Point mutations in a minibinder designed against ribosomal protein bS16

The target was small ribosomal subunit protein bS16 from Myxococcia.

Target sequence: MVRVRMTRKGTSKRSFFRIVVADERSPRDGRFIEQVGWYDPLPNPAKVKLNLERYRHWLKVGARPTETVAQIAKRYEKALSAAKQ

Starting binder sequence: GPASPGMSRAERIADLRRALRESEGSLLVTFMVWLLENPHLSDEEVDELLEVFKEFVAERRRRQ

The two are predicted to dock like this:
Amino acid sequence: MVRVRMTRKGTSKRSFFRIVVADERSPRDGRFIEQVGWYDPLPNPAKVKLNLERYRHWLKVGARPTETVAQIAKRYEKALSAAKQ
Amino acid sequence: GPASPGMSRAERIADLRRALRESEGSLLVTFMVWLLENPHLSDEEVDELLEVFKEFVAERRRRQ
Repeated sequence: MVRVRMTRKGTSKRSFFRIVVADERSPRDGRFIEQVGWYDPLPNPAKVKLNLERYRHWLKVGARPTETVAQIAKRYEKALSAAKQ
Repeated sequence: GPASPGMSRAERIADLRRALRESEGSLLVTFMVWLLENPHLSDEEVDELLEVFKEFVAERRRRQ
């Protein structure tokens, strides 16, 4: 099964996140098929991106997001819609 | 700075307003970074903050 999940990196107090499409059996920090997003708090200002076109494509072909990824995507879609108005 | 755990509702709104006011780039990116640093917020709290975000988007559009 293909999942859309976050990969956590960094220290216990500061985490880097990548949002990746990967086989469910792959280790969290192992191989992934595609990176569709990321959050990097180290730059000032911090940087974040989610490629909704690629995210939606993977959901359409049967990938299952984790609860955390689904929350982030939902918030991002709401903010993006508000920004267009 | 980024919002801290334990901020009151008023402090969160003020901190978001400060972050959006100081944003020199994308308001969307600024808002999403802020939300990622506040993952514990409920959907209702996020919807409230979204109204603040809309206010800044509208203001920026009037100035452009």

All structures and binding outcomes below were predicted by computer, and none was measured.

(1) E37Q made the modelled interaction stronger. In binder helix 2, E37 had hydrogen-bonded to target Y39, which the neutral glutamine only grazed. The binder backbone at L35 and N38 gained hydrogen bonds to target R75, while binder R61 lost one to the backbone of target K84. The new bonds may have outweighed the losses. This mutant became the incumbent.

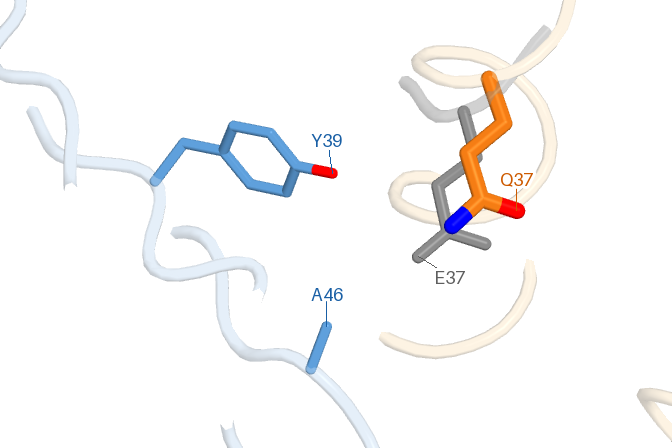
E37Q near target Y39 and A46, with the old side chain in gray, the new one in orange and target residues in blue. Each close-up shows one of several predicted models, with close polar atoms joined by dashes; some don't hold up in repeat predictions, and the text doesn't count them.

(2) L50F gave a far poorer predicted binder. L50, in binder helix 3, had rested against K78 and A79 of a target helix, and the mutant could not be placed reliably. A rigid ring may have been too bulky between the helices.

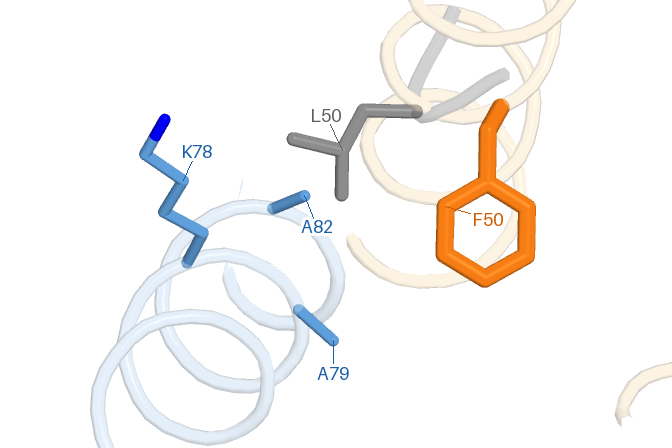
L50F overlaid on the earlier pose, with target K78, A79 and A82.

(3) With V46F, computed binding went down sharply. V46, also in binder helix 3, had packed against target R75, whose long side chain offers a partly nonpolar surface. No dependable binding arrangement emerged with phenylalanine, suggesting limited room there.

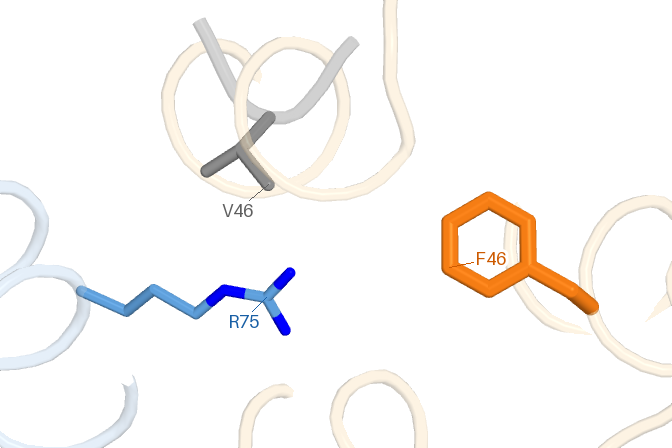
V46F overlaid on the earlier pose, with target R75.

(4) L36A/R61N had much lower predicted affinity. L36 in binder helix 2 had contacted target Y39, V48 and I72, and R61 in helix 3 had hydrogen-bonded to the backbone of target A83. Both side chains were shortened and the complex became uncertain, but this mutant could not show which mutation was responsible.

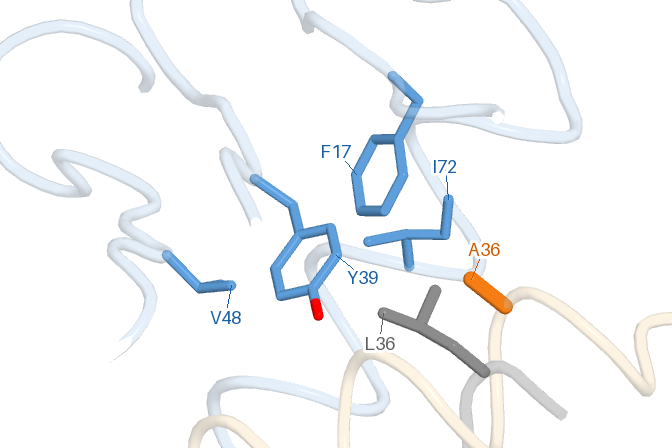
L36A with target F17, Y39, V48 and I72.

(5) M32W was expected to be a much weaker binder. M32 in binder helix 2 had lain against target R75 and Y76. Tryptophan reached target V48, K49, L50, I72 and Y76 and hydrogen-bonded to the I72 backbone, but binder K54 and V57 lost their contacts with target A82 and A83. The large ring may have gained its local contacts at the expense of helix 3.

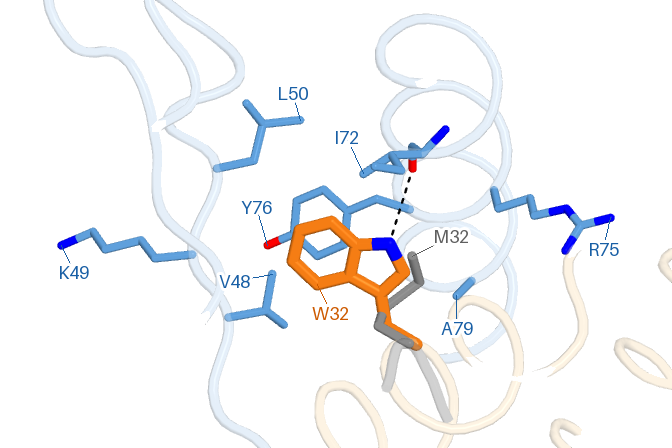
M32W with surrounding target residues, including V48, I72, R75 and Y76.

(6) P39D greatly weakened the modelled interaction. P39, in the binder loop between helices 2 and 3, had formed a hydrogen bond to target Q71 through its backbone. The mutant had no well-defined position on the target. Aspartate retains a backbone carbonyl, so what was missing may have been proline's restraint on the loop's shape.

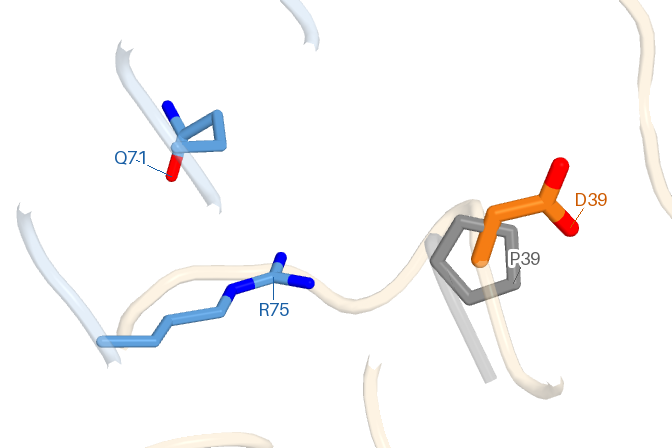
P39D with target Q71 and R75.

(7) For F53D, predicted affinity was far lower. F53 in binder helix 3 had covered target A79, A82 and A83, and without it no credible complex was obtained. These alanines form a shallow nonpolar patch, which probably suited a flat ring better than a short, charged side chain.

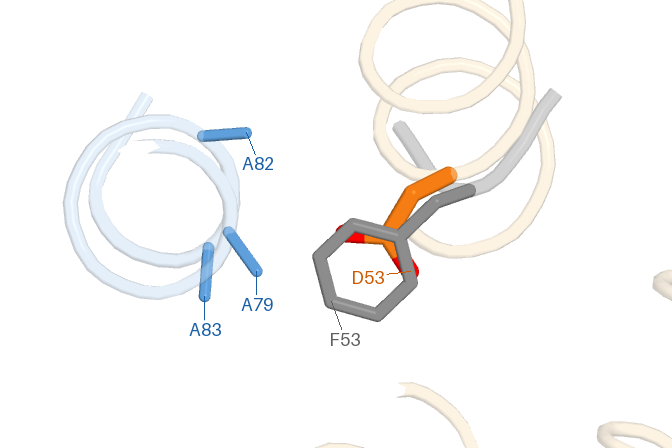
F53D overlaid on the earlier pose, with target A79, A82 and A83.

(8) L28V produced a better predicted binder. In binder helix 2, leucine had touched target Y76, A79 and L80, and the smaller valine kept Y76 and L80. The backbone bonds from binder L35 and N38 to target R75 disappeared, as did the contact of binder L50 with target A79. These losses did not explain the improvement. The mutant, now carrying L28V/E37Q, became the incumbent.

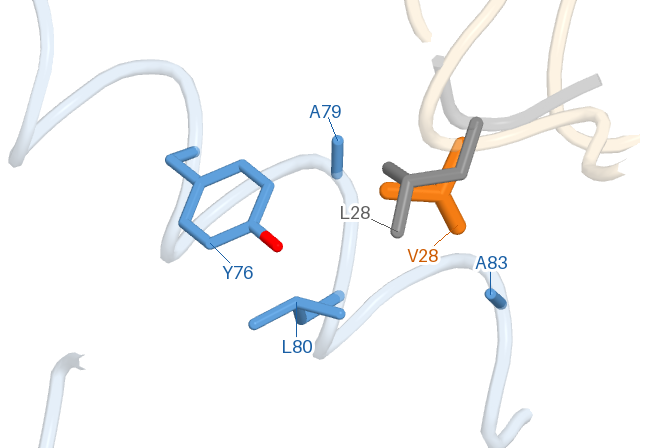
L28V with target Y76, A79, L80 and A83.

(9) V46A sent computed binding steeply down. Unlike valine against target R75, alanine held no lasting contact, and the binder shifted. Binder M32 left target R75, binder F53 left target A83, and the bond from binder P39 to target Q71 was lost. Taken with V46F, this suggested that a medium-sized side chain here helped seat the binder.

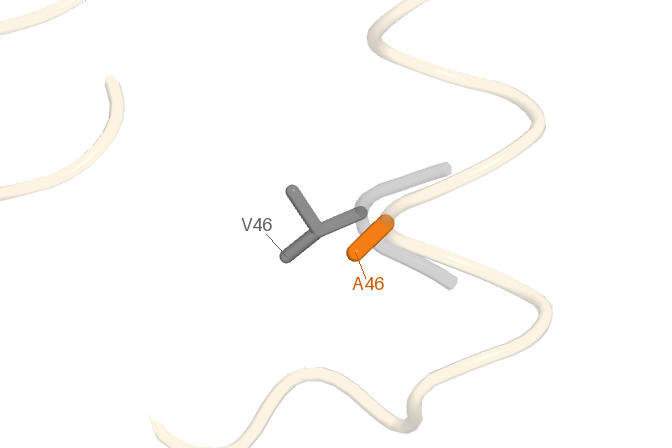
V46A with the earlier binder overlaid on the new pose and no target residue close enough to draw.

(10) P39A was a much poorer predicted binder. The incumbent's loop had a backbone hydrogen bond to target Q71, whereas the mutant's placement was unresolved. Because neutral alanine fared like aspartate, loss of the proline ring was a likelier explanation than charge.

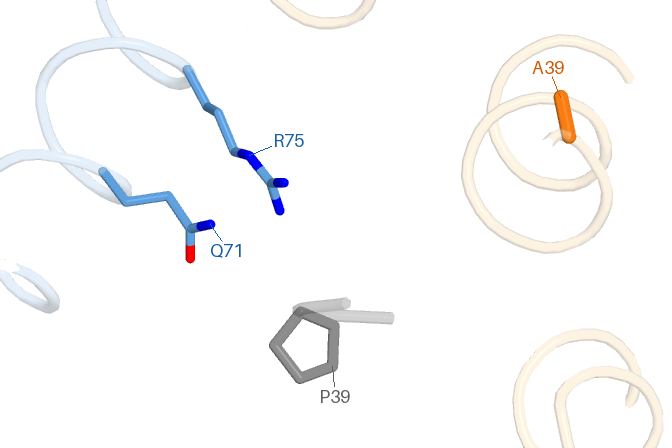
P39A overlaid on the earlier pose, with target Q71 and R75.

(11) With V33W, the modelled interaction became far weaker. V33 in binder helix 2 had sat against target A46, K47 and V48, where a loop runs into a strand. No trustworthy complex formed with tryptophan, possibly because its bulk held the helix away from this segment.

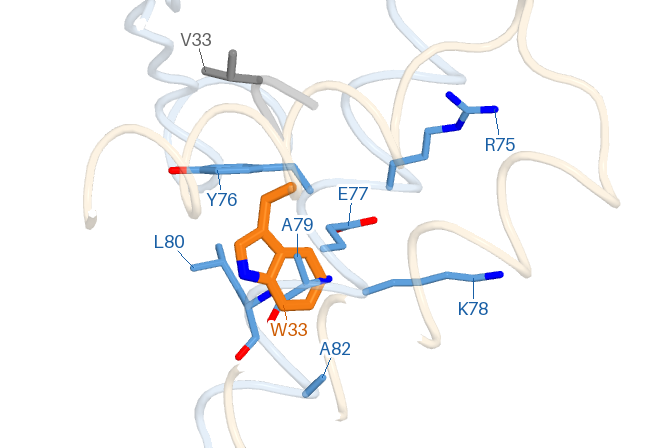
V33W overlaid on the earlier pose, with target residues including R75, Y76, A79 and L80.

(12) F31L lowered predicted affinity markedly. F31 in binder helix 2 had packed against target A79, and the leucine mutant found no reliable position. Nonpolar character alone was apparently insufficient, and the ring may have covered the alanine better or supported the binder's own fold.

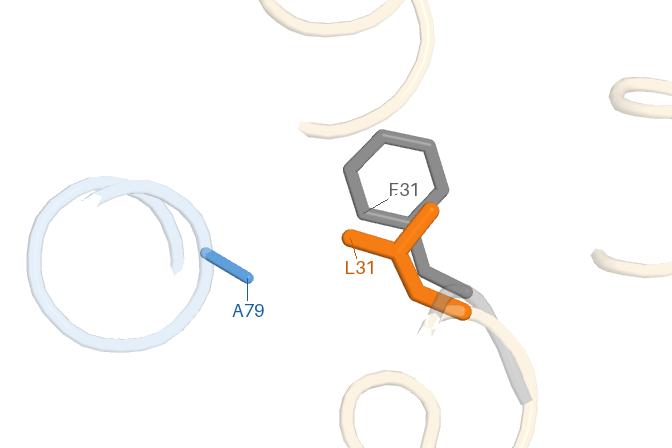
F31L overlaid on the earlier pose, with target A79.

(13) F53W was expected to bind far more weakly. Phenylalanine had spanned target A79, A82 and A83, but with tryptophan the arrangement of the two chains was uncertain. Although still aromatic, the larger side chain may not have fitted the same space.

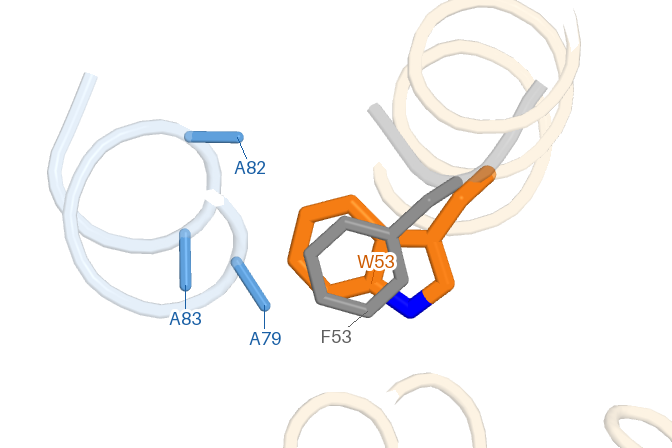
F53W with target A79, A82 and A83.

(14) For L35Y/P39Y, computed binding fell a long way. L35 in binder helix 2 had packed against target R75, and the binder backbone at P39 had bonded to target Q71. The mutant yielded no convincing complex. Given the other P39 mutants, losing proline could have been enough, so the effect of L35Y remained unknown.

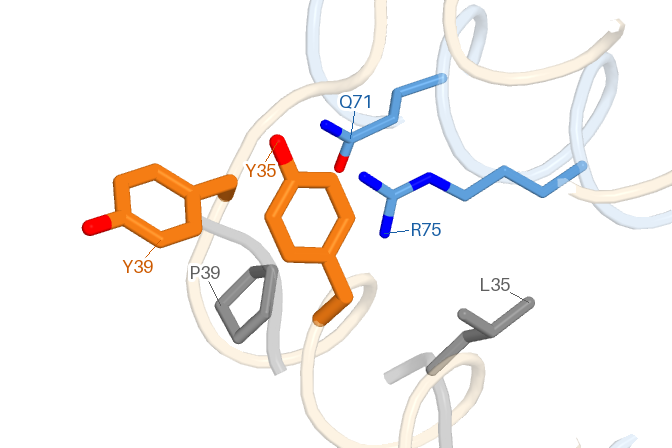
L35Y/P39Y overlaid on the earlier pose, with target Q71 and R75.

(15) K54Y led to a much weaker modelled interaction. K54 in binder helix 3 had leaned on target A82, while the mutant could not be positioned with confidence. A flexible lysine may have suited this spot better than a stiff ring, although one contact said little about so large an effect.

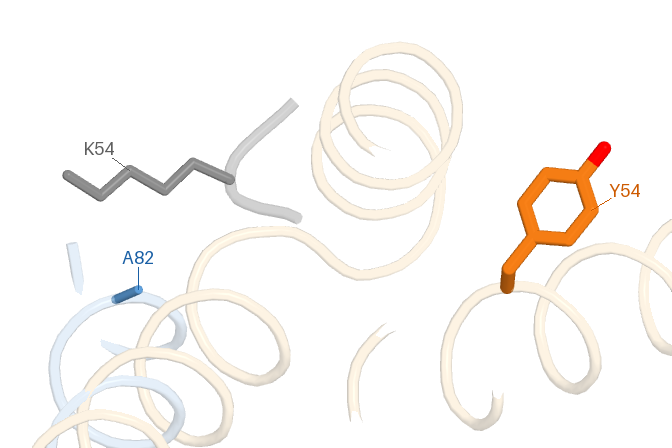
K54Y overlaid on the earlier pose, with target A82.

(16) With F53V, predicted affinity dropped heavily. Valine kept none of phenylalanine's contacts with target A79, A82 and A83, and binder P39 lost its bond to target Q71. Valine was probably too short to reach the patch. With charged, larger and smaller replacements all disfavored, the site appeared to need phenylalanine's particular size and shape.

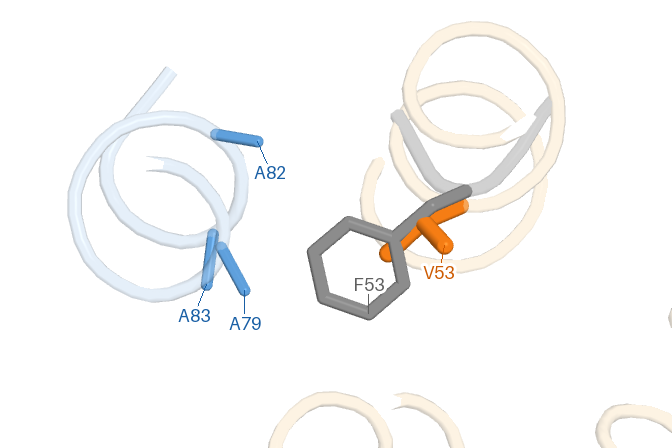
F53V with target A79, A82 and A83.

(17) V33G made computed binding go up. Glycine only brushed target A46, K47 and V48, against which valine had packed. However, binder V29 gained contact with target K47 and a backbone-to-backbone hydrogen bond with target V48, and binder A19 in helix 1 met target P45. Removing the side chain probably let the binder approach the strand more closely, consistent with the V33W result. This mutant, carrying L28V/V33G/E37Q, became the incumbent.

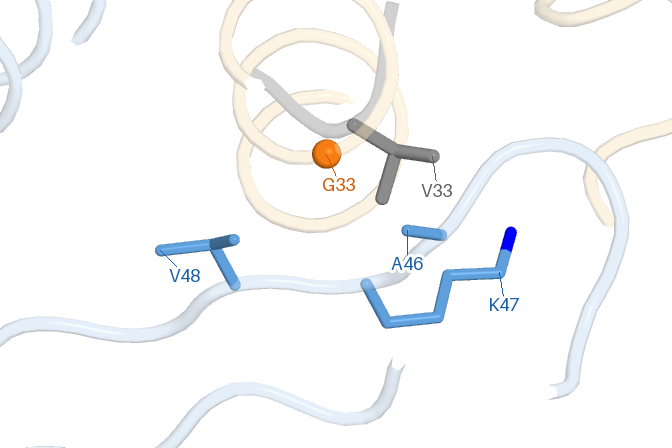
V33G with target A46, K47 and V48.

(18) L36A/F56Q was expected to be a stronger binder. Binder A36 retained contact with target Y39 but gave up leucine's contacts with target V48 and I72. Position 56, in binder helix 3, had no persistent target contact before or after. The contacts did not account for the gain, and neither mutation could be credited alone. The contrast with L36A/R61N raised suspicion of R61N, although the incumbent had also changed in between. Both mutations were retained.

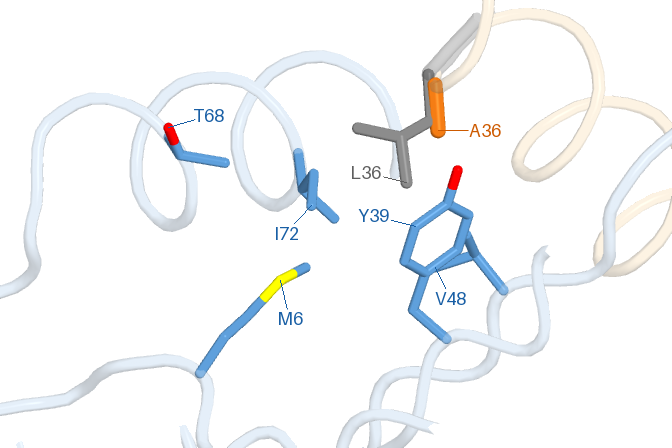
L36A with target M6, Y39, V48, T68 and I72.

The best design overall carried L28V/V33G/L36A/E37Q/F56Q. Its predicted affinity was far higher than that of the starting binder, and its interface was modelled with confidence.

Final binder sequence: GPASPGMSRAERIADLRRALRESEGSLVVTFMGWLAQNPHLSDEEVDELLEVFKEQVAERRRRQ

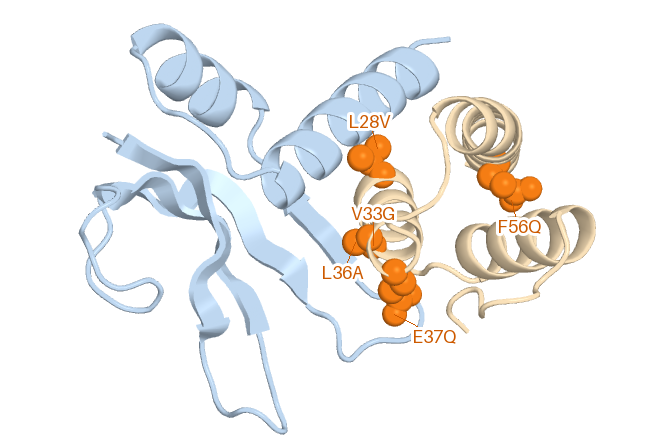
The final complex, with the target in pale blue, the binder in pale orange and side chains that differ from the start as orange spheres.

The predictions favored a binder that covered the target helix from Q71 to A83 with closely sized nonpolar side chains. These were phenylalanine at binder positions 31 and 53 over the target's alanines, valine at 28 against target Y76 and L80, methionine at 32 and valine at 46 beside target R75, and leucine at 50 against target K78 and A79. Lysine was preferred to tyrosine at binder position 54, next to target A82.

Polar contacts complemented this packing. Proline was favored at binder position 39, in a stretch whose backbone bonded to target Q71 and R75. Binder D43 and D47 formed salt bridges with target K74 and K78, though neither was mutated, and binder R61 bonded to the backbone of target A83.

Facing target Y39 and P45 to K49, the predictions favored glycine at binder position 33, with the V29 backbone bonded to target V48, and neutral glutamine at 37. Alanine at 36 was favored only in the mutant that also carried F56Q. The changes to avoid were new bulky aromatics at binder positions 32, 33, 46, 50 and 54, a smaller side chain at 31 or 46, and replacement of P39 or F53.